# Fitting a minibinder to a DUF6876 domain-containing protein

A tryptophan sits in a loop of the target, a bacterial DUF6876 domain-containing protein, and two helices of a 68-residue minibinder gather around its broad ring. Every structure and binding outcome described here comes from computation, and none from measurement.

Target sequence: MKTPRQIVTELKQFTGSSIFYKHWLGLKYTDGIKYLADETNCYWLLDAIFSHQTKKLLSNPNLQEFQIWHLRVDNNSGVLICEWDTNQELLRQEIEYTDFPLSHIKLYLVETVLILPSEY

Starting binder: MSRREQYERIMRRSLAEFAEREPRVRSARLEGDTIVIRFRDGEEYRSEFRYDQDFFEPMREFLEEVLQ

Backbone model:
Amino acid sequence: MKTPRQIVTELKQFTGSSIFYKHWLGLKYTDGIKYLADETNCYWLLDAIFSHQTKKLLSNPNLQEFQIWHLRVDNNSGVLICEWDTNQELLRQEIEYTDFPLSHIKLYLVETVLILPSEY
Amino acid sequence: MSRREQYERIMRRSLAEFAEREPRVRSARLEGDTIVIRFRDGEEYRSEFRYDQDFFEPMREFLEEVLQ
């Protein structure tokens, strides 16, 4: 069974992707995101992030090009945060229950593709 | 809240956004433990909602073909 430290170390090995996977909400994700989702059972997180990509949110053209997403977890609950720039919180969703094994993960949505920071 | 209730909340938001975006969709709902997507041409997609990740491939494939 992989530890959080093993997962974080392995995530850093994804530096680019030759394959994009299509999500049912119409956005895409990389090999690194697929690995994360399979290892931590976090496909719900992809749903949550992609369900926020509304006309209202995307009316800001900067958010169309780049978004920073954080999931922070403490004691089986967490918060999902979108930033438009470093430390500039735009949106917050409480996650009242999660068994996500890492205390924090940062993801980028680059145009329509969710990626790991190491893949940027 | 329970793991199931949290996932249902996320799925309901996802279905609402899907229906808002896809003009050929009349409604998309979580009815009990079943995802039901009704299209304006009378087609209907039904799938059991589970909060594990493996059900997404059949849904994605079906929707890709219907919405081409």
């Amino acid at each position: 069974m992989k530890t959080p430290r093993q997962i974080v170390t392995e995530l850093k090995q994804f530096t680019g992707s030759s394959i994009f996977y299509k999500h049912w909400l119409g956005l895409k994700y990389t090999d690194g995101i697929k690995y994360l989702a399979d290892e931590t059972n976090c496909y719900w997180l992809l749903d949550a992030i992609f369900s926020h990509q509304t006309k209202k949110l995307l009316s800001n053209p900067n958010l169309q090009e780049f978004q920073i997403w954080h999931l922070r977890v403490d004691n089986n609950s967490g918060v999902l945060i979108c930033e438009w720039d470093t430390n500039q919180e735009l949106l917050r969703q409480e996650i009242e229950y999660t068994d996500f094994p890492l205390s924090h993960i940062k993801l980028y949505l680059v145009e329509t593709v969710l990626i790991l920071p190491s893949e940027y | 809240m329970s793991r199931r209730e949290q996932y249902e909340r996320i799925m309901r938001r996802s279905l609402a956004e899907f229906a808002e975006r896809e003009p050929r969709v009349r409604s998309a709902r979580l009815e009990g433990d079943t995802i039901v997507i009704r299209f304006r041409d009378g087609e209907e997609y039904r799938s059991e909602f589970r909060y594990d990740q493996d059900f997404f491939e059949p849904m994605r494939e079906f929707l890709e073909e219907v919405l081409q």

That tryptophan is target Trp24. The binder's first helix also runs along the target helix bearing Trp44, Asp47 and Ser51, and reaches a loop at target Glu96 and Tyr97. Each trial mutates the parent sequence, meaning the best design so far, and is compared with it.

## Trial 1: Arg9Lys and Phe18Ile

What do Arg9Lys and Phe18Ile do to binding?

Result: Nothing notable; predicted binding holds steady, and the parent sequence stays.

In the first helix, binder Arg9 forms a salt bridge with target Glu96 and hydrogen-bonds to the Glu94 backbone, whereas the shorter lysine finds no lasting partner. Binder Ile18 covers target Trp24 and Leu25 as phenylalanine does, suggesting that an aromatic ring is optional there.

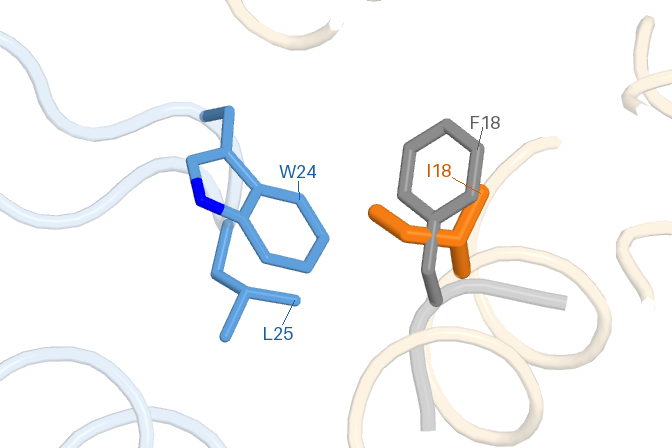
Phe18Ile beside target Trp24 and Leu25, with the old side chain gray, the new one orange and target residues blue. Dashes in these pictures mark polar contacts in a single prediction; the description keeps to bonds found in a majority of the models.

## Trial 2: Met1Tyr and Arg60Trp

Is the Met1Tyr, Arg60Trp variant a stronger binder?

Result: No, it is predicted to be weaker.

At the binder's tip, Tyr1 only grazes target Glu96, against which methionine rests. In the second helix, Trp60 spreads over the target's Trp24 loop but loses arginine's hydrogen bond to the Lys22 backbone. Either loss could matter.

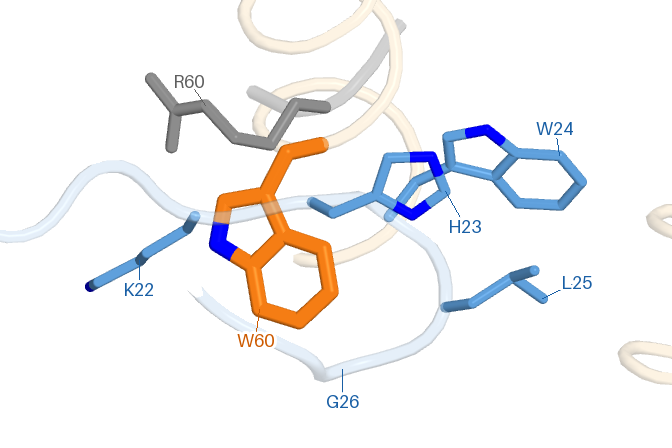
Arg60Trp with target Lys22, His23, Trp24, Leu25 and Gly26.

## Trial 3: Met11His

Is Met11His expected to increase affinity for the target?

Result: No; a decrease is expected.

Binder Met11, in the first helix, lies against target Trp24, while the histidine variant cannot be placed reliably. A flexible, nonpolar side chain plausibly suits the tryptophan better than a polar ring.

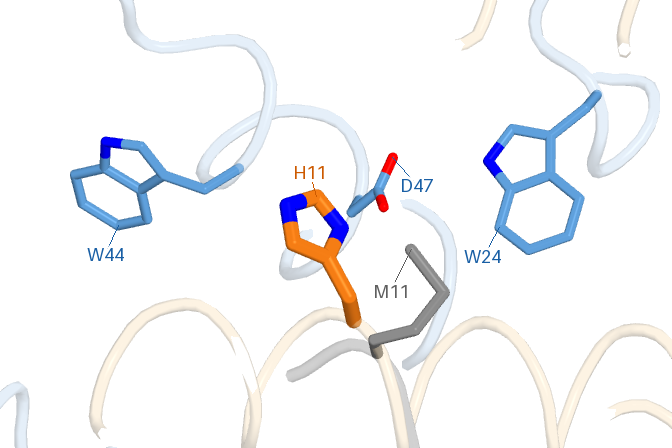
Met11His with target Trp24, Trp44 and Asp47.

## Trial 4: Glu17Val and Arg60Glu

What happens to binding in the Glu17Val, Arg60Glu variant?

Result: It likely goes up, and this becomes the parent sequence.

In the first helix, binder Glu17 touches target Thr54; valine instead settles against Leu25 and Ser51, perhaps a better nonpolar fit. Nearby, binder Glu20 gains a hydrogen bond to the target Lys55 backbone. Binder Glu60 gives up arginine's bond to target Lys22 and hardly reaches the surface. Neither mutation can be credited alone.

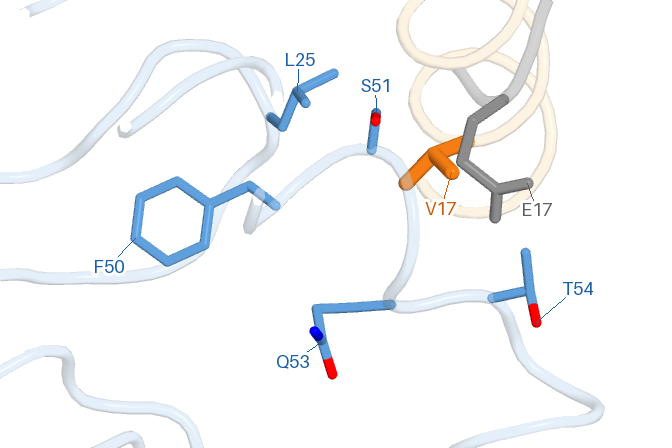
Glu17Val with target Leu25, Ser51 and Thr54.

## Trial 5: Val17Leu

What consequence does Val17Leu have for binding?

Result: Predicted binding becomes weaker, so valine stays.

Leucine trades target Leu25 for Gln53 and Thr54, while binder Glu20 loses its hold on target Thr54 and the Lys55 backbone. Both side chains are hydrophobic, so size or shape probably makes the difference.

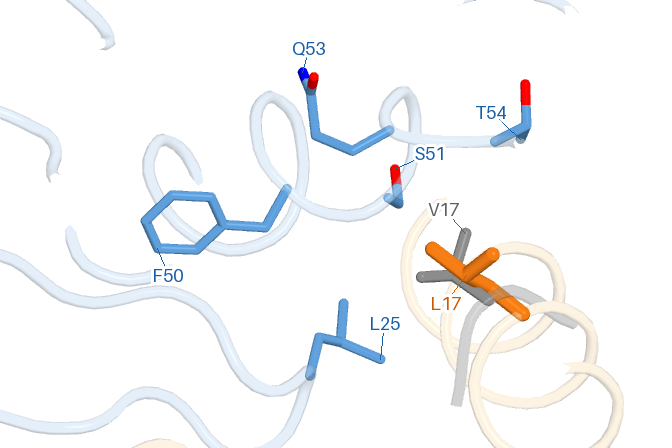
Val17Leu with target Leu25, Ser51, Gln53 and Thr54.

## Trial 6: Glu20Asp, Gln53Arg and Phe56His

Are Glu20Asp, Gln53Arg and Phe56His likely to strengthen binding?

Result: No, together they probably weaken it.

The shorter binder Asp20 loses the hydrogen bonding to target Lys55, and Arg53, in a binder loop, finds no steady partner. In the second helix, His56 hydrogen-bonds to target Tyr29 but leaves Trp24. The individual effects cannot be separated.

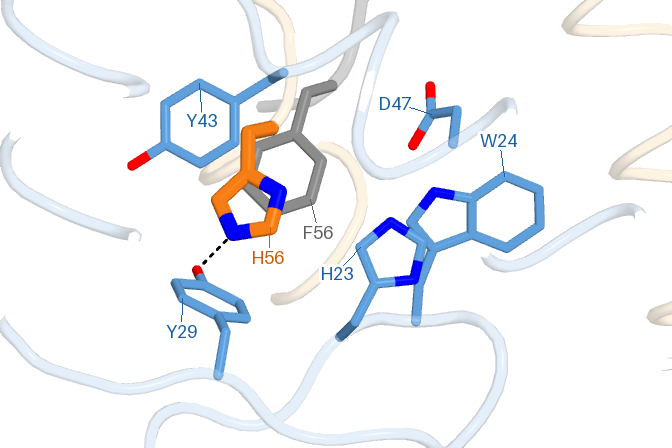
Phe56His with target Trp24, Tyr29 and Tyr43.

## Trial 7: Ile10Val and Arg13Glu

What do Ile10Val and Arg13Glu do to binding?

Result: They greatly weaken predicted binding.

Both sit in the binder's first helix. Valine preserves isoleucine's contact with target Asp47 and Ala48. Binder Arg13 hydrogen-bonds to target Ser51 and Gln93 and leans on His52, whereas glutamate merely brushes Gln93. The shorter, oppositely charged side chain is the likelier cause, though it is not tested alone.

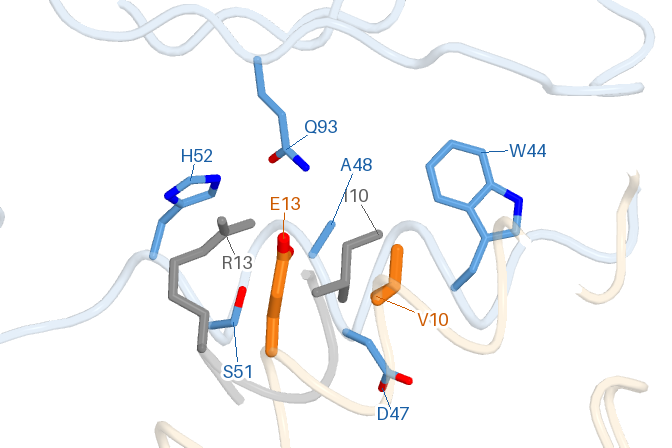
Ile10Val and Arg13Glu with target Asp47, Ala48, Ser51, His52 and Gln93.

## Trial 8: Phe18His, Glu60Asp and Leu63Glu

Is the Phe18His, Glu60Asp, Leu63Glu variant a stronger binder?

Result: No, it is predicted to be far weaker.

Binder Phe18 and Leu63 meet target Trp24 from separate helices. Their replacements leave it, histidine for target Leu25 and glutamate for a salt bridge with Lys22, while binder Asp60 remains marginal. The whole binder shifts, plausibly because the tryptophan loses hydrophobic cover.

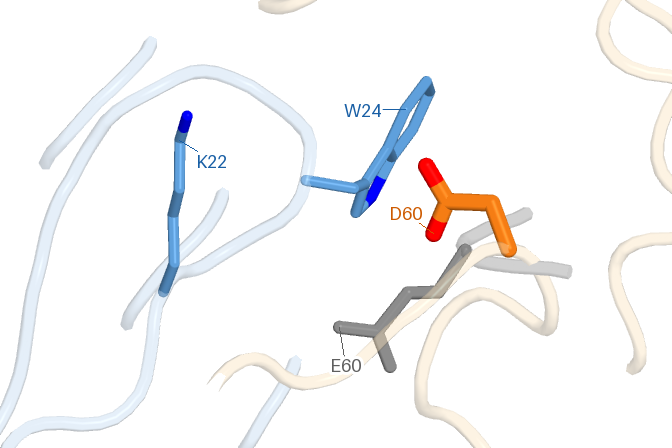
Glu60Asp with target Lys22 and Trp24.

## Trial 9: Met1Arg and Phe56Gln

Are Met1Arg and Phe56Gln expected to increase affinity?

Result: Yes, an increase is expected, and both join the parent sequence.

Binder Arg1 adds a salt bridge with target Glu96. Binder Gln56 exchanges aromatic packing against target Trp24 and Tyr43 for hydrogen bonds to the Lys22 and Trp24 backbone. An amide suits an exposed backbone because it can both donate and accept, but either mutation may supply the gain.

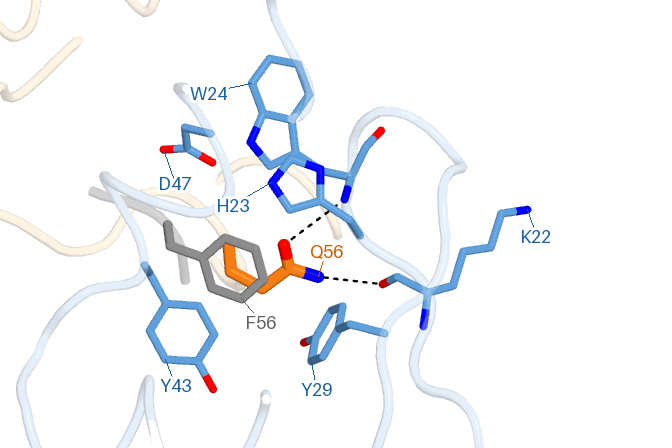
Phe56Gln with target Lys22, His23, Trp24 and Tyr43.

## Trial 10: Arg12Glu

What happens to binding in the Arg12Glu variant?

Result: It likely goes up, and the mutation is carried forward.

Neither side chain at this first-helix position consistently touches the target. Binder Arg21 gains a hydrogen bond to the target Leu25 backbone, but the contacts offer no direct explanation.

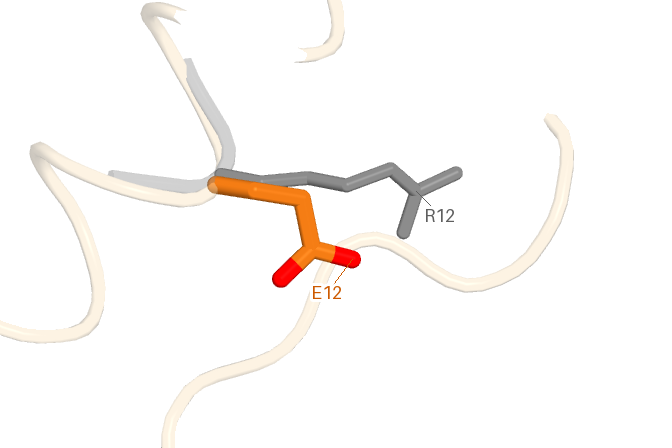
Arg12Glu, with no target residue near enough to draw.

## Trial 11: Gln53Asp

What consequence does Gln53Asp have for binding?

Result: Modelled binding becomes weaker.

Binder Gln53 has no stable contact in the parent sequence. Aspartate puts a negative charge near target Asp99, so repulsion is a possible cause.

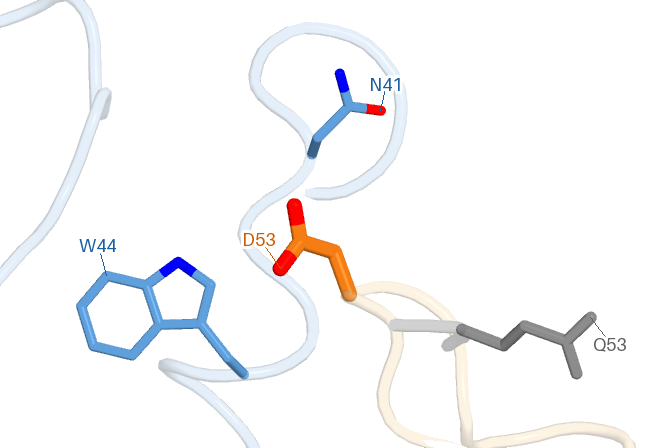
Gln53Asp with target Asn41 and Trp44, the old binder superimposed on the new pose.

## Trial 12: Gln6Glu and Gln53Asp

Are Gln6Glu and Gln53Asp likely to strengthen binding?

Result: No, they probably weaken it greatly.

In the first helix, binder Gln6 hydrogen-bonds to the backbone of target Glu96 and Tyr97. Glutamate loses those bonds and rests on Ile95, and binder Arg9 loses its salt bridge with target Glu96. Binder Asp53 makes no steady contact here. Since Gln53Asp alone costs less, Gln6Glu appears to add harm.

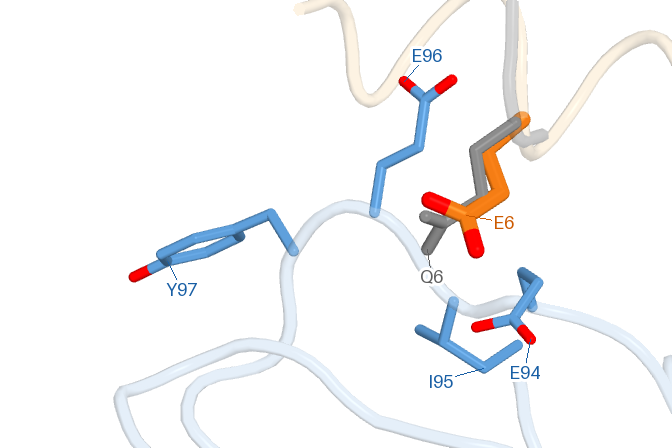
Gln6Glu with target Glu94, Ile95, Glu96 and Tyr97.

## Trial 13: Gln6Glu and Ser14Ala

What do Gln6Glu and Ser14Ala do to binding?

Result: They sharply weaken predicted binding.

In the first helix, binder Ala14 retains serine's contact with target Trp24 and Leu25. Binder Glu6 keeps the backbone bond to target Glu96 this time, but not to Tyr97. Gln6Glu is again the suspect, perhaps because it replaces a hydrogen-bond donor with a negative charge beside an acidic stretch.

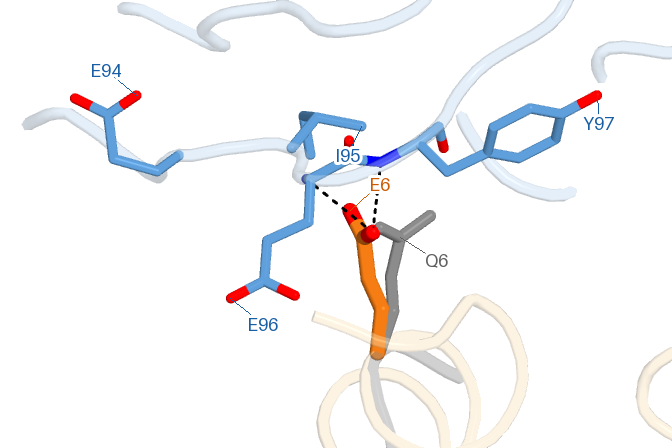
Gln6Glu beside target residues Glu94 through Tyr97.

## Trial 14: Ser14Ala and Gln53Asp

Is the Ser14Ala, Gln53Asp variant a stronger binder?

Result: No, it is computed to be weaker.

Alanine again preserves the local packing, and aspartate has no lasting partner. Elsewhere, binder Arg13 and Arg21 lose hydrogen bonds to target Ser51 and the target Gln53 backbone, respectively. The outcome resembles Gln53Asp alone, so alanine need not be responsible.

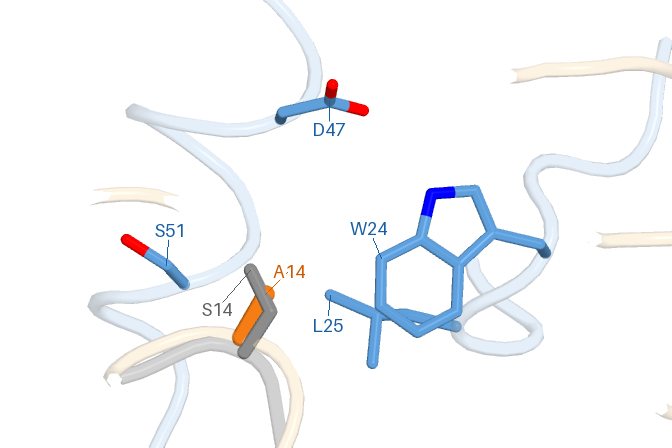
Ser14Ala with target Trp24, Leu25, Asp47 and Ser51.

## Trial 15: Ser14Ala, Asp54Asn and Phe55Gln

Are Ser14Ala, Asp54Asn and Phe55Gln expected to increase affinity?

Result: Yes, an increase is expected, and all three enter the parent sequence.

Binder Ala14 now touches target Ser51 as well as Trp24 and Leu25. In the binder's loop, Asn54 stays against target Tyr43, while Gln55, in the second helix, loosens phenylalanine's contact with target Asp47. Removing a negative charge from this loop may help, just as adding one at position 53 hurts, but no mutation is isolated.

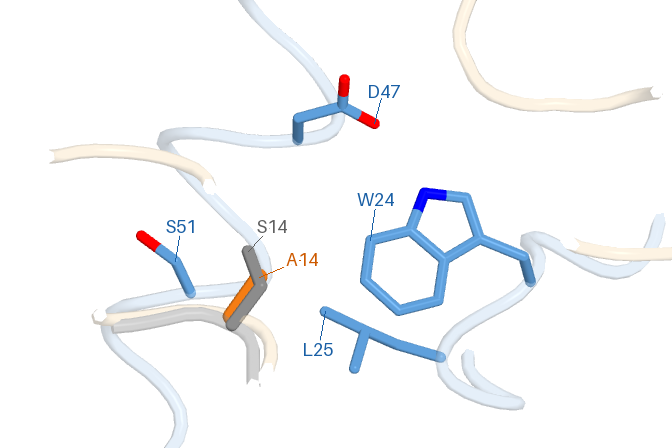
Ser14Ala among target Trp24, Leu25, Asp47 and Ser51.

## Trial 16: Arg3Leu and Gln56Phe

What happens to binding in the Arg3Leu, Gln56Phe variant?

Result: It likely falls a long way.

Early in the first helix, binder Arg3 lies against target Tyr97, which leucine scarcely reaches. Binder Phe56 adds packing against target Tyr29 and Tyr43 but cannot make glutamine's backbone bonds. This fits a preference for glutamine, as in trial 9, although each comparison includes another mutation.

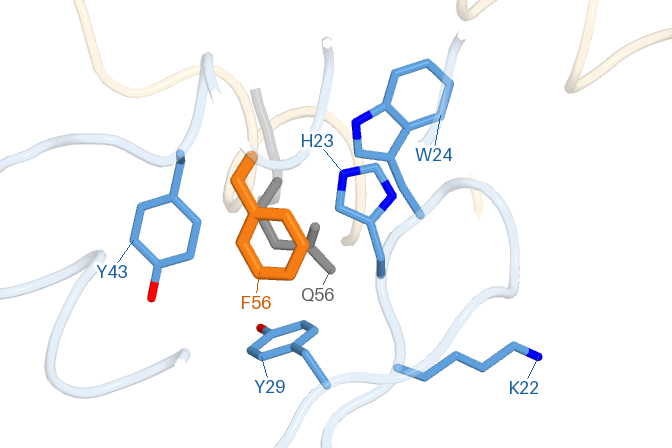
Gln56Phe with target Lys22, Trp24, Tyr29 and Tyr43.

## The resulting design

The best design comes from trial 15 and is predicted to bind far better than the start, with a confidently modelled interface. It carries Met1Arg, Arg12Glu, Ser14Ala, Glu17Val, Asp54Asn, Phe55Gln, Phe56Gln and Arg60Glu.

Final binder: RSRREQYERIMERALAVFAEREPRVRSARLEGDTIVIRFRDGEEYRSEFRYDQNQQEPMEEFLEEVLQ

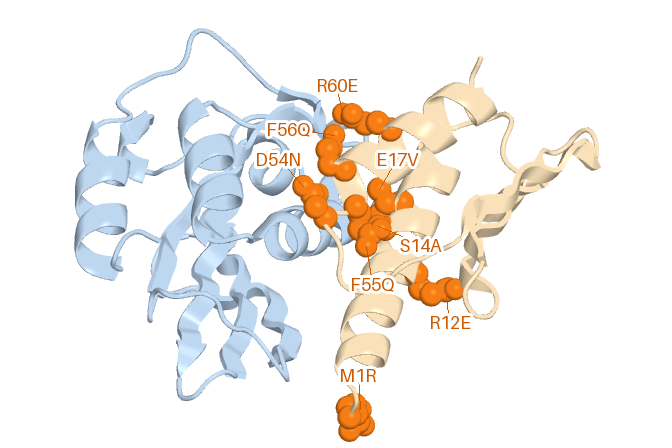
The final complex, with the target pale blue, the binder pale orange and side chains that differ from the start as orange spheres.

## What this target wants from a binder

Around target Trp24 and Leu25, the predictions favor nonpolar cover, supplied by binder Met11, Ala14, Val17, Met59 and Leu63. They also favor side chains that hydrogen-bond to the target's backbone: binder Gln6 to target Glu96 and Tyr97, binder Gln56 to target Lys22 and Trp24, and binder Glu20 to target Lys55.

Along the target helix, the favored design places binder Ile10 against Asp47 and Ala48, and binder Arg13 against Ser51 and His52. Arginines at binder positions 1, 3 and 9 flank target Glu96 and Tyr97, though lysine appears tolerated at 9. Away from the interface, glutamate is preferred to arginine at position 12, for unclear reasons.

Single mutations argue against histidine at binder position 11, leucine at 17 and aspartate at 53. Combined mutations argue, less directly, against glutamate at 6 or 13, and against making positions 18 and 63 polar together.